# Mutating a nanobody against a TfoX/Sxy family protein

The surface this nanobody covers is mostly helical, a hydrophobic patch bordered by acidic side chains, on a TfoX/Sxy family protein from Chloroflexota. All structures and binding outcomes here are computed, and none comes from an experiment.

Target sequence: MRGDLVKLRNIGAKSAAKLADIGVTSSSQLAEMGAVEAYRRLRSQRDVNIAMLWALQGALLDLPWYDLPPDIKQALLDELAEQPSAPDAQF

Starting nanobody: DVQLQASGGGSVQAGGSLRLSCVASQNIFKRYNGGWYRQVPGSQRERVALIFNRRTSYAGSVEGRFTISRDNAKNSIYLQMNNLKPEDSAVYYCRAYRGKSYWGQGTQVTVSS

Co-folded model of the target and the binder:
Amino acid sequence: MRGDLVKLRNIGAKSAAKLADIGVTSSSQLAEMGAVEAYRRLRSQRDVNIAMLWALQGALLDLPWYDLPPDIKQALLDELAEQPSAPDAQF
Amino acid sequence: DVQLQASGGGSVQAGGSLRLSCVASQNIFKRYNGGWYRQVPGSQRERVALIFNRRTSYAGSVEGRFTISRDNAKNSIYLQMNNLKPEDSAVYYCRAYRGKSYWGQGTQVTVSS
């Protein structure tokens, strides 16, 4: 476990460990990366499914993952379907 | 320690418009989520609009009438409220998310029939 991630709603020790593997060890780092990009980096791992995306965004909005509003879920799916932002490709 | 200052509330007739503003003491809204909530006495604070990851989300009761926006140069988010109805009357709060939630003080919106 690292930092204050486990204090966020929806994030337990197991999820925090997975986030640490992609370089996210604090709630501020998760907020800066955003839920969709964090999920993209995590989804190649076993035991990571779409509920992780709900959990990450819910953590950032203080909403339960199992009750994330449908319009928020759709917005996340739309962003996920878009090409990821390259770090230096945009102005 | 982020401080949020909400303003722009007031009294209007049904069908009118108001624009709420929320100014942060730091540049928090550029990369972090923001939102507007409202509360009527005796009820839980309810989500009105969120801005996150360059996306927006609205409560169904306000969709098409309210617009959340962001101005990073002014460290601000706004809520443009059009076609106001008496049921929109509430205290409105802004919220920012950076590791934890930061709340502004409320601003009262009163819509008369």

Numbering runs sequentially along each chain, without an antibody numbering scheme. The binder's CDR2 lies along the target helix running from Asp71 to Glu79, while CDR1 and CDR3 meet target Ala31, Leu60, Leu61 and Asp62. Every mutation is in the binder, and each mutant is made from and compared with the baseline, the best design so far.

## Tyr32→Met

Tyr32, in CDR1, rests against target Ala31. The binder bearing methionine here is predicted to engage the target about as tightly as the baseline, which stays in place. Met32 finds no lasting partner, and binder Phe52 trades target Ala75 for Leu61. The ring's contact with Ala31 seems to be worth little in this pose.

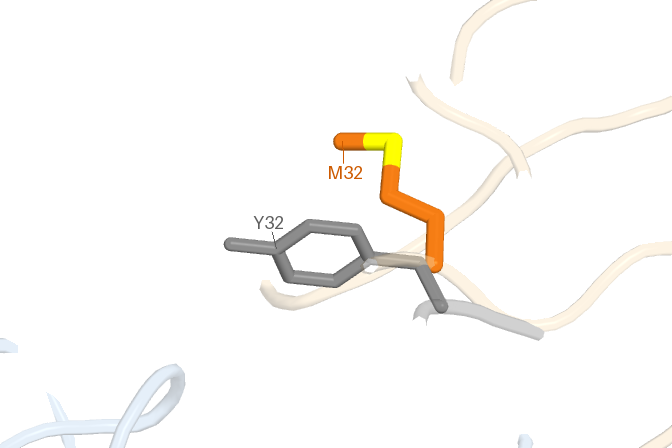
Tyr32→Met, with the old binder laid onto the new pose, the old side chain gray and the new orange; target residues, blue in these close-ups, are too distant to appear. In every panel, a dashed line is a polar contact in that particular model; the text counts only contacts that most of the models share.

## Ser57→Asp and Tyr97→Ile

Ser57, in CDR2, hydrogen-bonds to target Asp71 and touches Ile72, while Tyr97, in CDR3, lies on target Leu60. When both mutations are introduced, predicted binding is weakened, and we discard the pair. The mutant has no reliable pose. Asp57 might repel Asp71, and isoleucine might be a poor substitute for a flat ring, but the two effects cannot be separated.

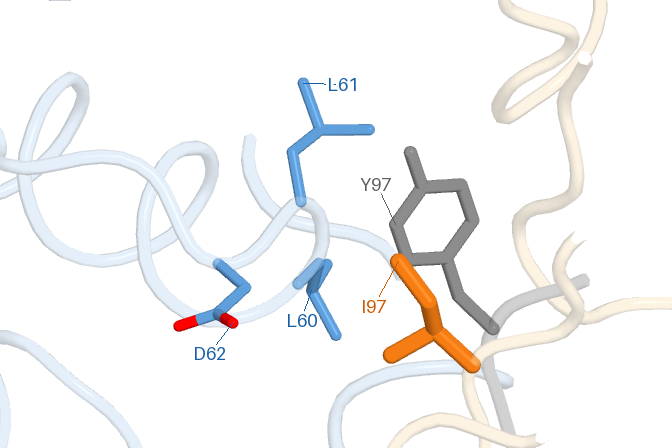
Tyr97→Ile with target Leu60, Leu61 and Asp62.

## Leu50→Pro

Leu50, in CDR2, packs against target Leu61. Proline lowers predicted affinity and is not kept. The model cannot place this mutant with confidence. Proline offers less hydrophobic reach and lacks a backbone NH, so it may both give up the contact and distort the strand beneath it.

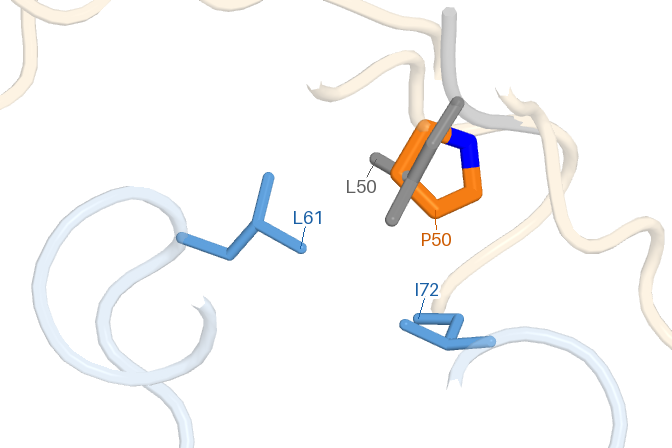
Leu50→Pro, laid onto the baseline pose, with target Leu61 and Ile72.

## Arg55→Lys

Arg55, in CDR2, lies along target Ala75 and Glu79 and forms a salt bridge with Glu82. The lysine mutant is expected to bind about as tightly as the baseline, so arginine stays. Lys55 keeps only Ala75, and binder Phe52 again swaps Ala75 for Leu61. The salt bridge goes at no evident cost, perhaps because an exposed ion pair gains little over solvation by water.

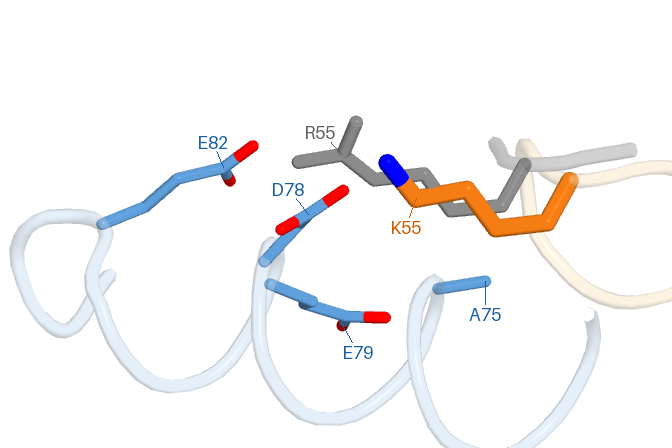
Arg55→Lys with target Ala75, Asp78, Glu79 and Glu82.

## Tyr32→His and Asn33→His

These CDR1 neighbours touch target Ala31 and Leu61, respectively. With histidine at both, modelled binding is essentially unchanged, and the baseline stands. His32 only grazes target Ser28 and Ala31, while His33 keeps Leu61 and hydrogen-bonds to the backbone of Leu60. Small gains and losses may cancel, or neither may matter much.

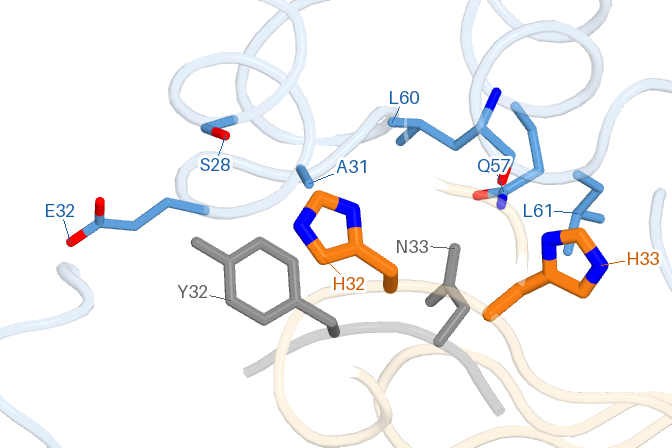
Tyr32→His and Asn33→His with target Ser28, Ala31, Glu32, Gln57, Leu60 and Leu61.

## Tyr97→Asp

Here the tyrosine lying on target Leu60 is changed alone. Aspartate lowers computed affinity and is dropped. No dependable pose emerges. The likely cause is the loss of tyrosine's particular fit, possibly compounded by putting a carboxylate beside target leucines and Asp62.

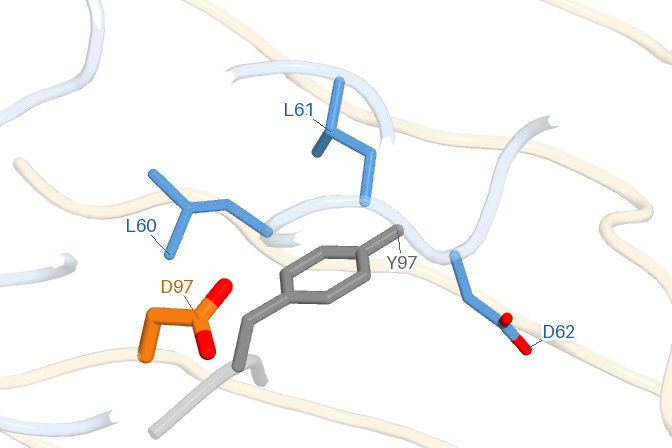
Tyr97→Asp with target Leu60, Leu61 and Asp62.

## Tyr58→His

Tyr58, in CDR2, just brushes target Asp71. The histidine mutant is predicted to hold the target as tightly as the baseline and is not adopted. His58 is equally peripheral, which probably explains the tolerance. Elsewhere, binder Arg95 gains a hydrogen bond to the backbone of target Leu61.

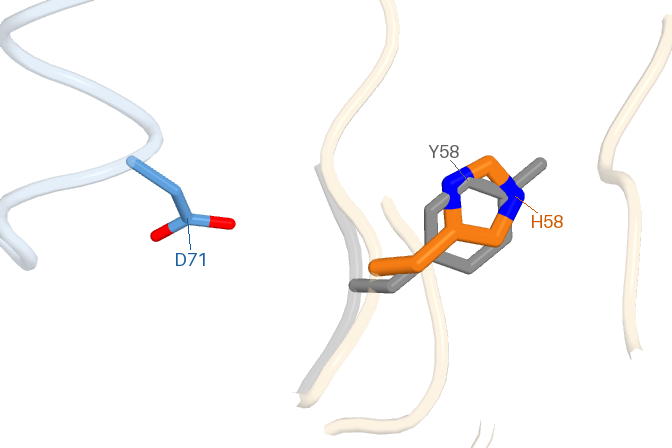
Tyr58→His beside target Asp71.

## Tyr58→Phe

Phenylalanine removes only the hydroxyl from the same residue at the edge of target Asp71. Predicted binding stays essentially the same, and so does the baseline. Phe58 hydrogen-bonds to Asp71 through its backbone, and binder Arg95 again reaches the target's Leu61 backbone. The side chain at 58 appears to contribute little.

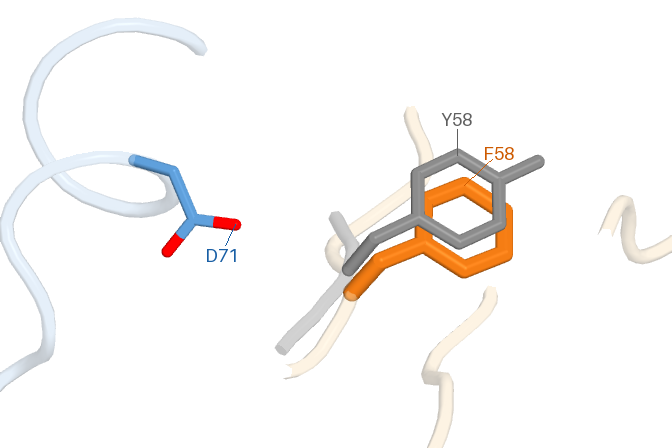
Tyr58→Phe beside target Asp71.

## Arg55→Lys and Arg95→Tyr

Arg55 pairs with target Glu82, and Arg95, in CDR3, with target Asp62. Together these mutations lower predicted affinity, and neither is kept. The pose becomes uncertain. Since Arg55→Lys alone is neutral, suspicion falls on Tyr95, which cannot supply a countercharge for Asp62, although it is not tested by itself.

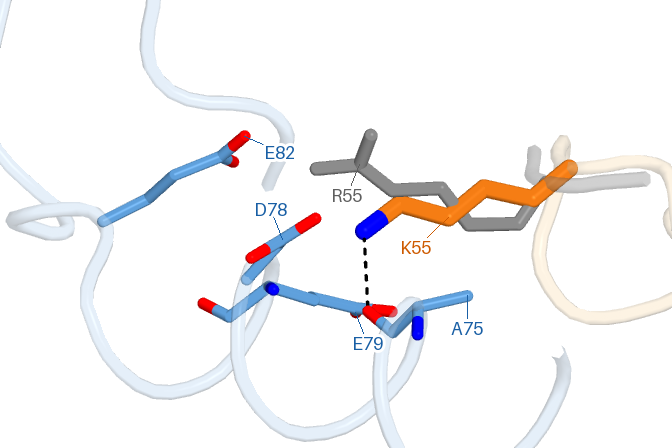
Arg55→Lys from the double mutant, with target Ala75, Asp78, Glu79 and Glu82.

## Asn53→Arg

Asn53, in CDR2, hydrogen-bonds to target Gln57 and touches Glu79. The binder bearing arginine is predicted to engage the target more tightly, and it becomes the baseline.

The pose shifts, leaving Arg53 skimming target Ala31, Glu32, Met33 and Gly34. Binder Phe52 gives up Gln57 and Ala75 for Leu61, and Tyr32 leaves Ala31. In CDR3, Arg95 packs against target Asp62 and Arg98 hydrogen-bonds to the Ser28 backbone. Arg53 forms no salt bridge, so the benefit may come from the reseating, or from added positive charge near an acidic surface.

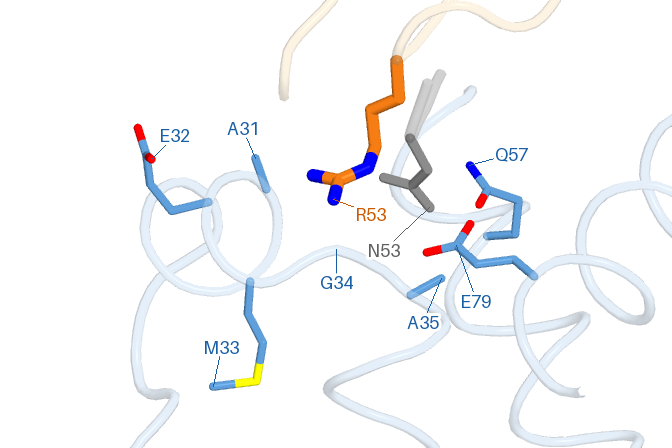
Asn53→Arg with target Ala31 through Ala35, Gln57 and Glu79.

## Phe52→Leu

Phe52, in CDR2, now sits on target Leu61 and Ile72. When leucine is introduced, modelled binding improves, and we carry it forward with Arg53.

Leu52 touches those residues only lightly, along with target Gln57, Ala75 and Leu76. CDR1 gains contacts, with Arg31 against target Glu32, Tyr32 back on Ala31, and Asn33 hydrogen-bonding to Gln57 instead of the Leu60 backbone. Binder Ser57 loses its bond to Asp71, and Arg55 a salt bridge with Glu79. A smaller hydrophobic side chain may let CDR1 settle closer.

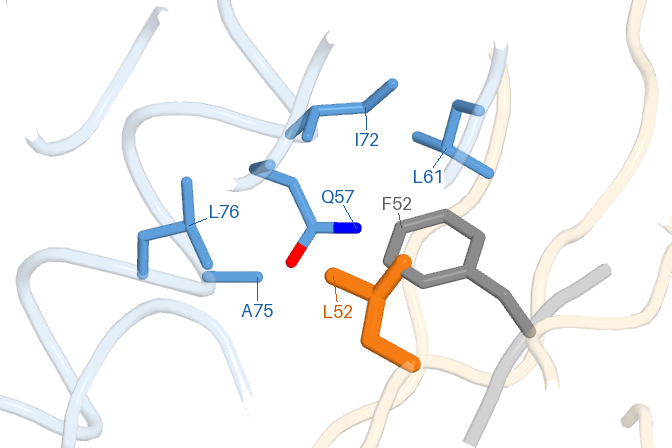
Phe52→Leu with target Gln57, Leu61, Ile72, Ala75 and Leu76.

## Phe29→Leu

Phe29, in CDR1, has no persistent contact with the target. Leucine lowers predicted affinity, so phenylalanine stays. Leu29 has no steady contact either, but binder Asn33, Arg47 and Arg53 lose target Gln57, Ile72 and Gly34, respectively, while Ser57 regains Asp71. The effect looks indirect, as though the ring supports the shape of CDR1.

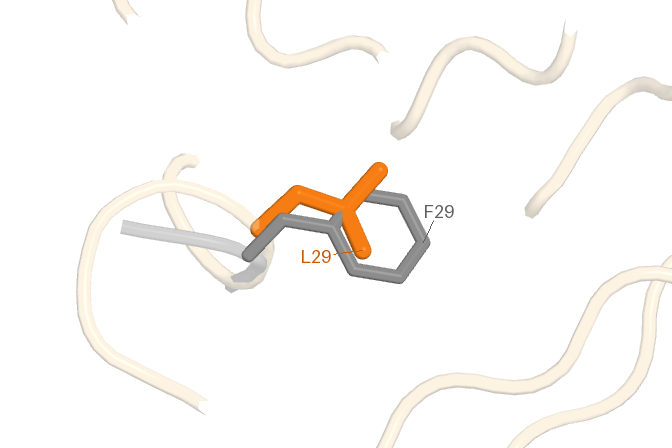
Phe29→Leu, with no target residue near enough to draw.

## Tyr97→Phe

In this baseline Tyr97 spans target Leu60, Leu61 and Asp62. The phenylalanine mutant is expected to bind far less tightly and is rejected. It has no trustworthy pose, though only a hydroxyl is missing, so an aromatic ring is apparently not enough. The contacts show no hydrogen bond from that hydroxyl to the target and leave the size of the loss unexplained.

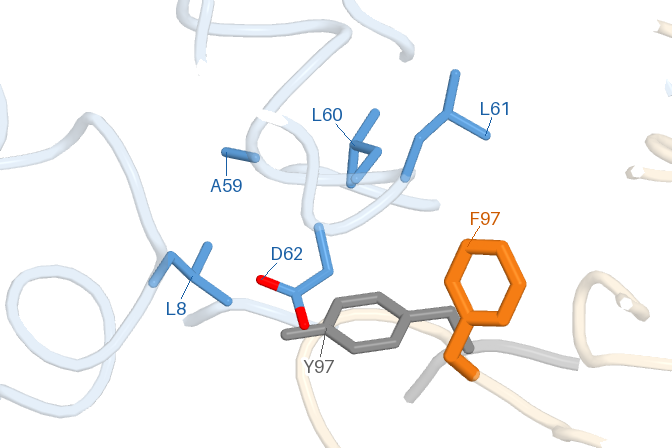
Tyr97→Phe with target Leu8 and Ala59 through Asp62.

## Arg55→Ala and Tyr97→Phe

Arg55 runs along target Ala75, Asp78 and Glu79 and pairs with Glu82, while Tyr97 covers target Leu60 through Asp62. With both replaced, predicted binding is greatly weakened, and the baseline holds. Again the binder cannot be placed reliably. Tyr97→Phe does comparable damage alone, so we learn little about Ala55.

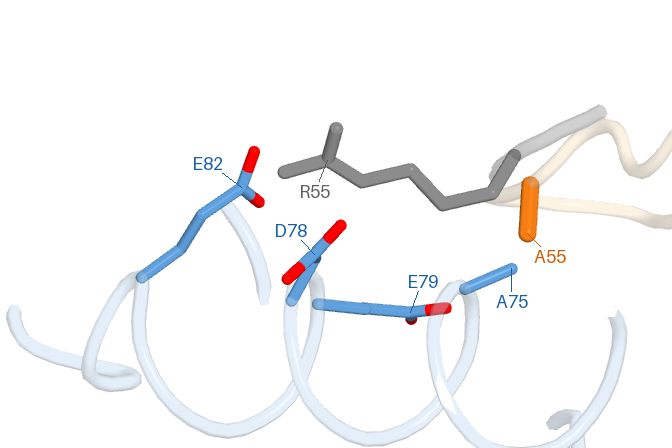
Arg55→Ala, laid onto the baseline pose, with target Ala75, Asp78, Glu79 and Glu82.

## Arg31→Lys and Tyr97→Arg

Arg31, in CDR1, forms a salt bridge with target Glu32, and Tyr97 lies over target Leu60 through Asp62. The pair sharply lowers computed affinity and is set aside. No convincing pose results. Lys31 preserves the charge, and every mutant lacking Tyr97 has lost ground, so position 97 is the likelier cause, though neither mutation is isolated.

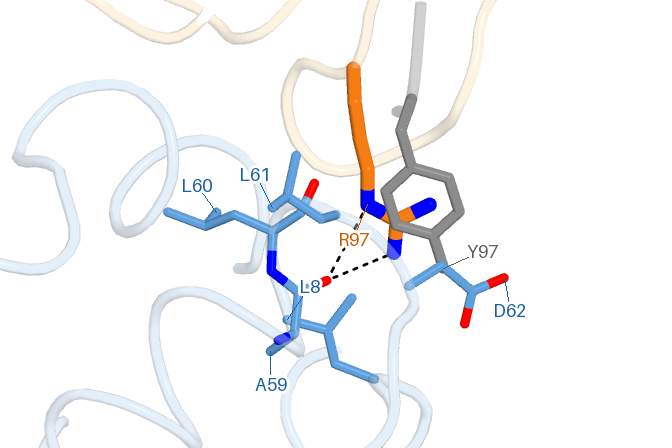
Tyr97→Arg with target Leu8 and Ala59 through Asp62.

## Arg55→Ala and Lys100→Leu

Arg55 reaches from target Ala75 to Glu82, whereas Lys100, in CDR3, has no regular partner on the target. The binder bearing both mutations is predicted to engage the target far more tightly, and it becomes the baseline.

The pose shifts again. Ala55 just grazes target Asp71 and Ala75, and the backbone of Leu100 hydrogen-bonds to target Ser27. Binder Tyr32 now packs against and hydrogen-bonds to Glu32, where Arg31 loses its packing. Framework Arg47 moves from target Pro69 to Leu63, and binder Asn33 lets go of Gln57. Trimming Arg55 may free the binder to reseat, and Leu100 may help position CDR3, but neither can be credited separately.

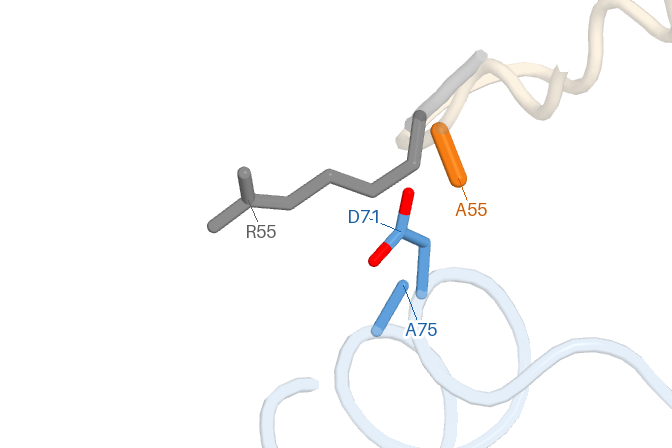
Arg55→Ala, with the old binder laid onto the new pose, beside target Asp71 and Ala75.

## The resulting design

The best design overall carries Phe52→Leu, Asn53→Arg, Arg55→Ala and Lys100→Leu. Its modelled interface is confident, and it is predicted to bind far better than the starting nanobody.

Final nanobody: DVQLQASGGGSVQAGGSLRLSCVASQNIFKRYNGGWYRQVPGSQRERVALILRRATSYAGSVEGRFTISRDNAKNSIYLQMNNLKPEDSAVYYCRAYRGLSYWGQGTQVTVSS

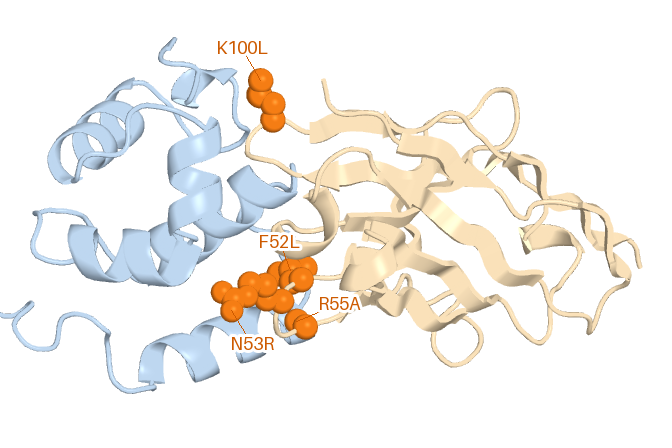
The final complex, with the target pale blue, the binder pale orange and the side chains that differ from the start as orange spheres.

## What this target wants from a binder

The predictions favor close cover of target Leu60, Leu61 and Ile72. Tyrosine at binder position 97 is the clearest preference, since even phenylalanine does not stand in for it. Leucine suits position 52, over Leu61 and Ile72, better than phenylalanine does, with small polar Asn33 and Ser57 packing alongside.

Around this patch, the models favor arginines facing the target's acids: Arg95 at Asp62, Arg31 at Glu32, and Arg54 at Glu79 and Glu82, though none is tested alone. Arg53 helps without an evident ion pair. Arg55's salt bridge looks dispensable, and alanine there is favored together with Leu100, whose contact with target Ser27 is through its backbone. Position 58 is tolerant, as is position 32 in the starting pose.

The predictions argue against replacing Tyr97, putting proline at 50 or shrinking Phe29 to leucine, and more tentatively against losing Arg95. Acidic side chains facing this surface also look unpromising. Binder Glu63 still lies close to target Asp71, a possible repulsion that remains untested.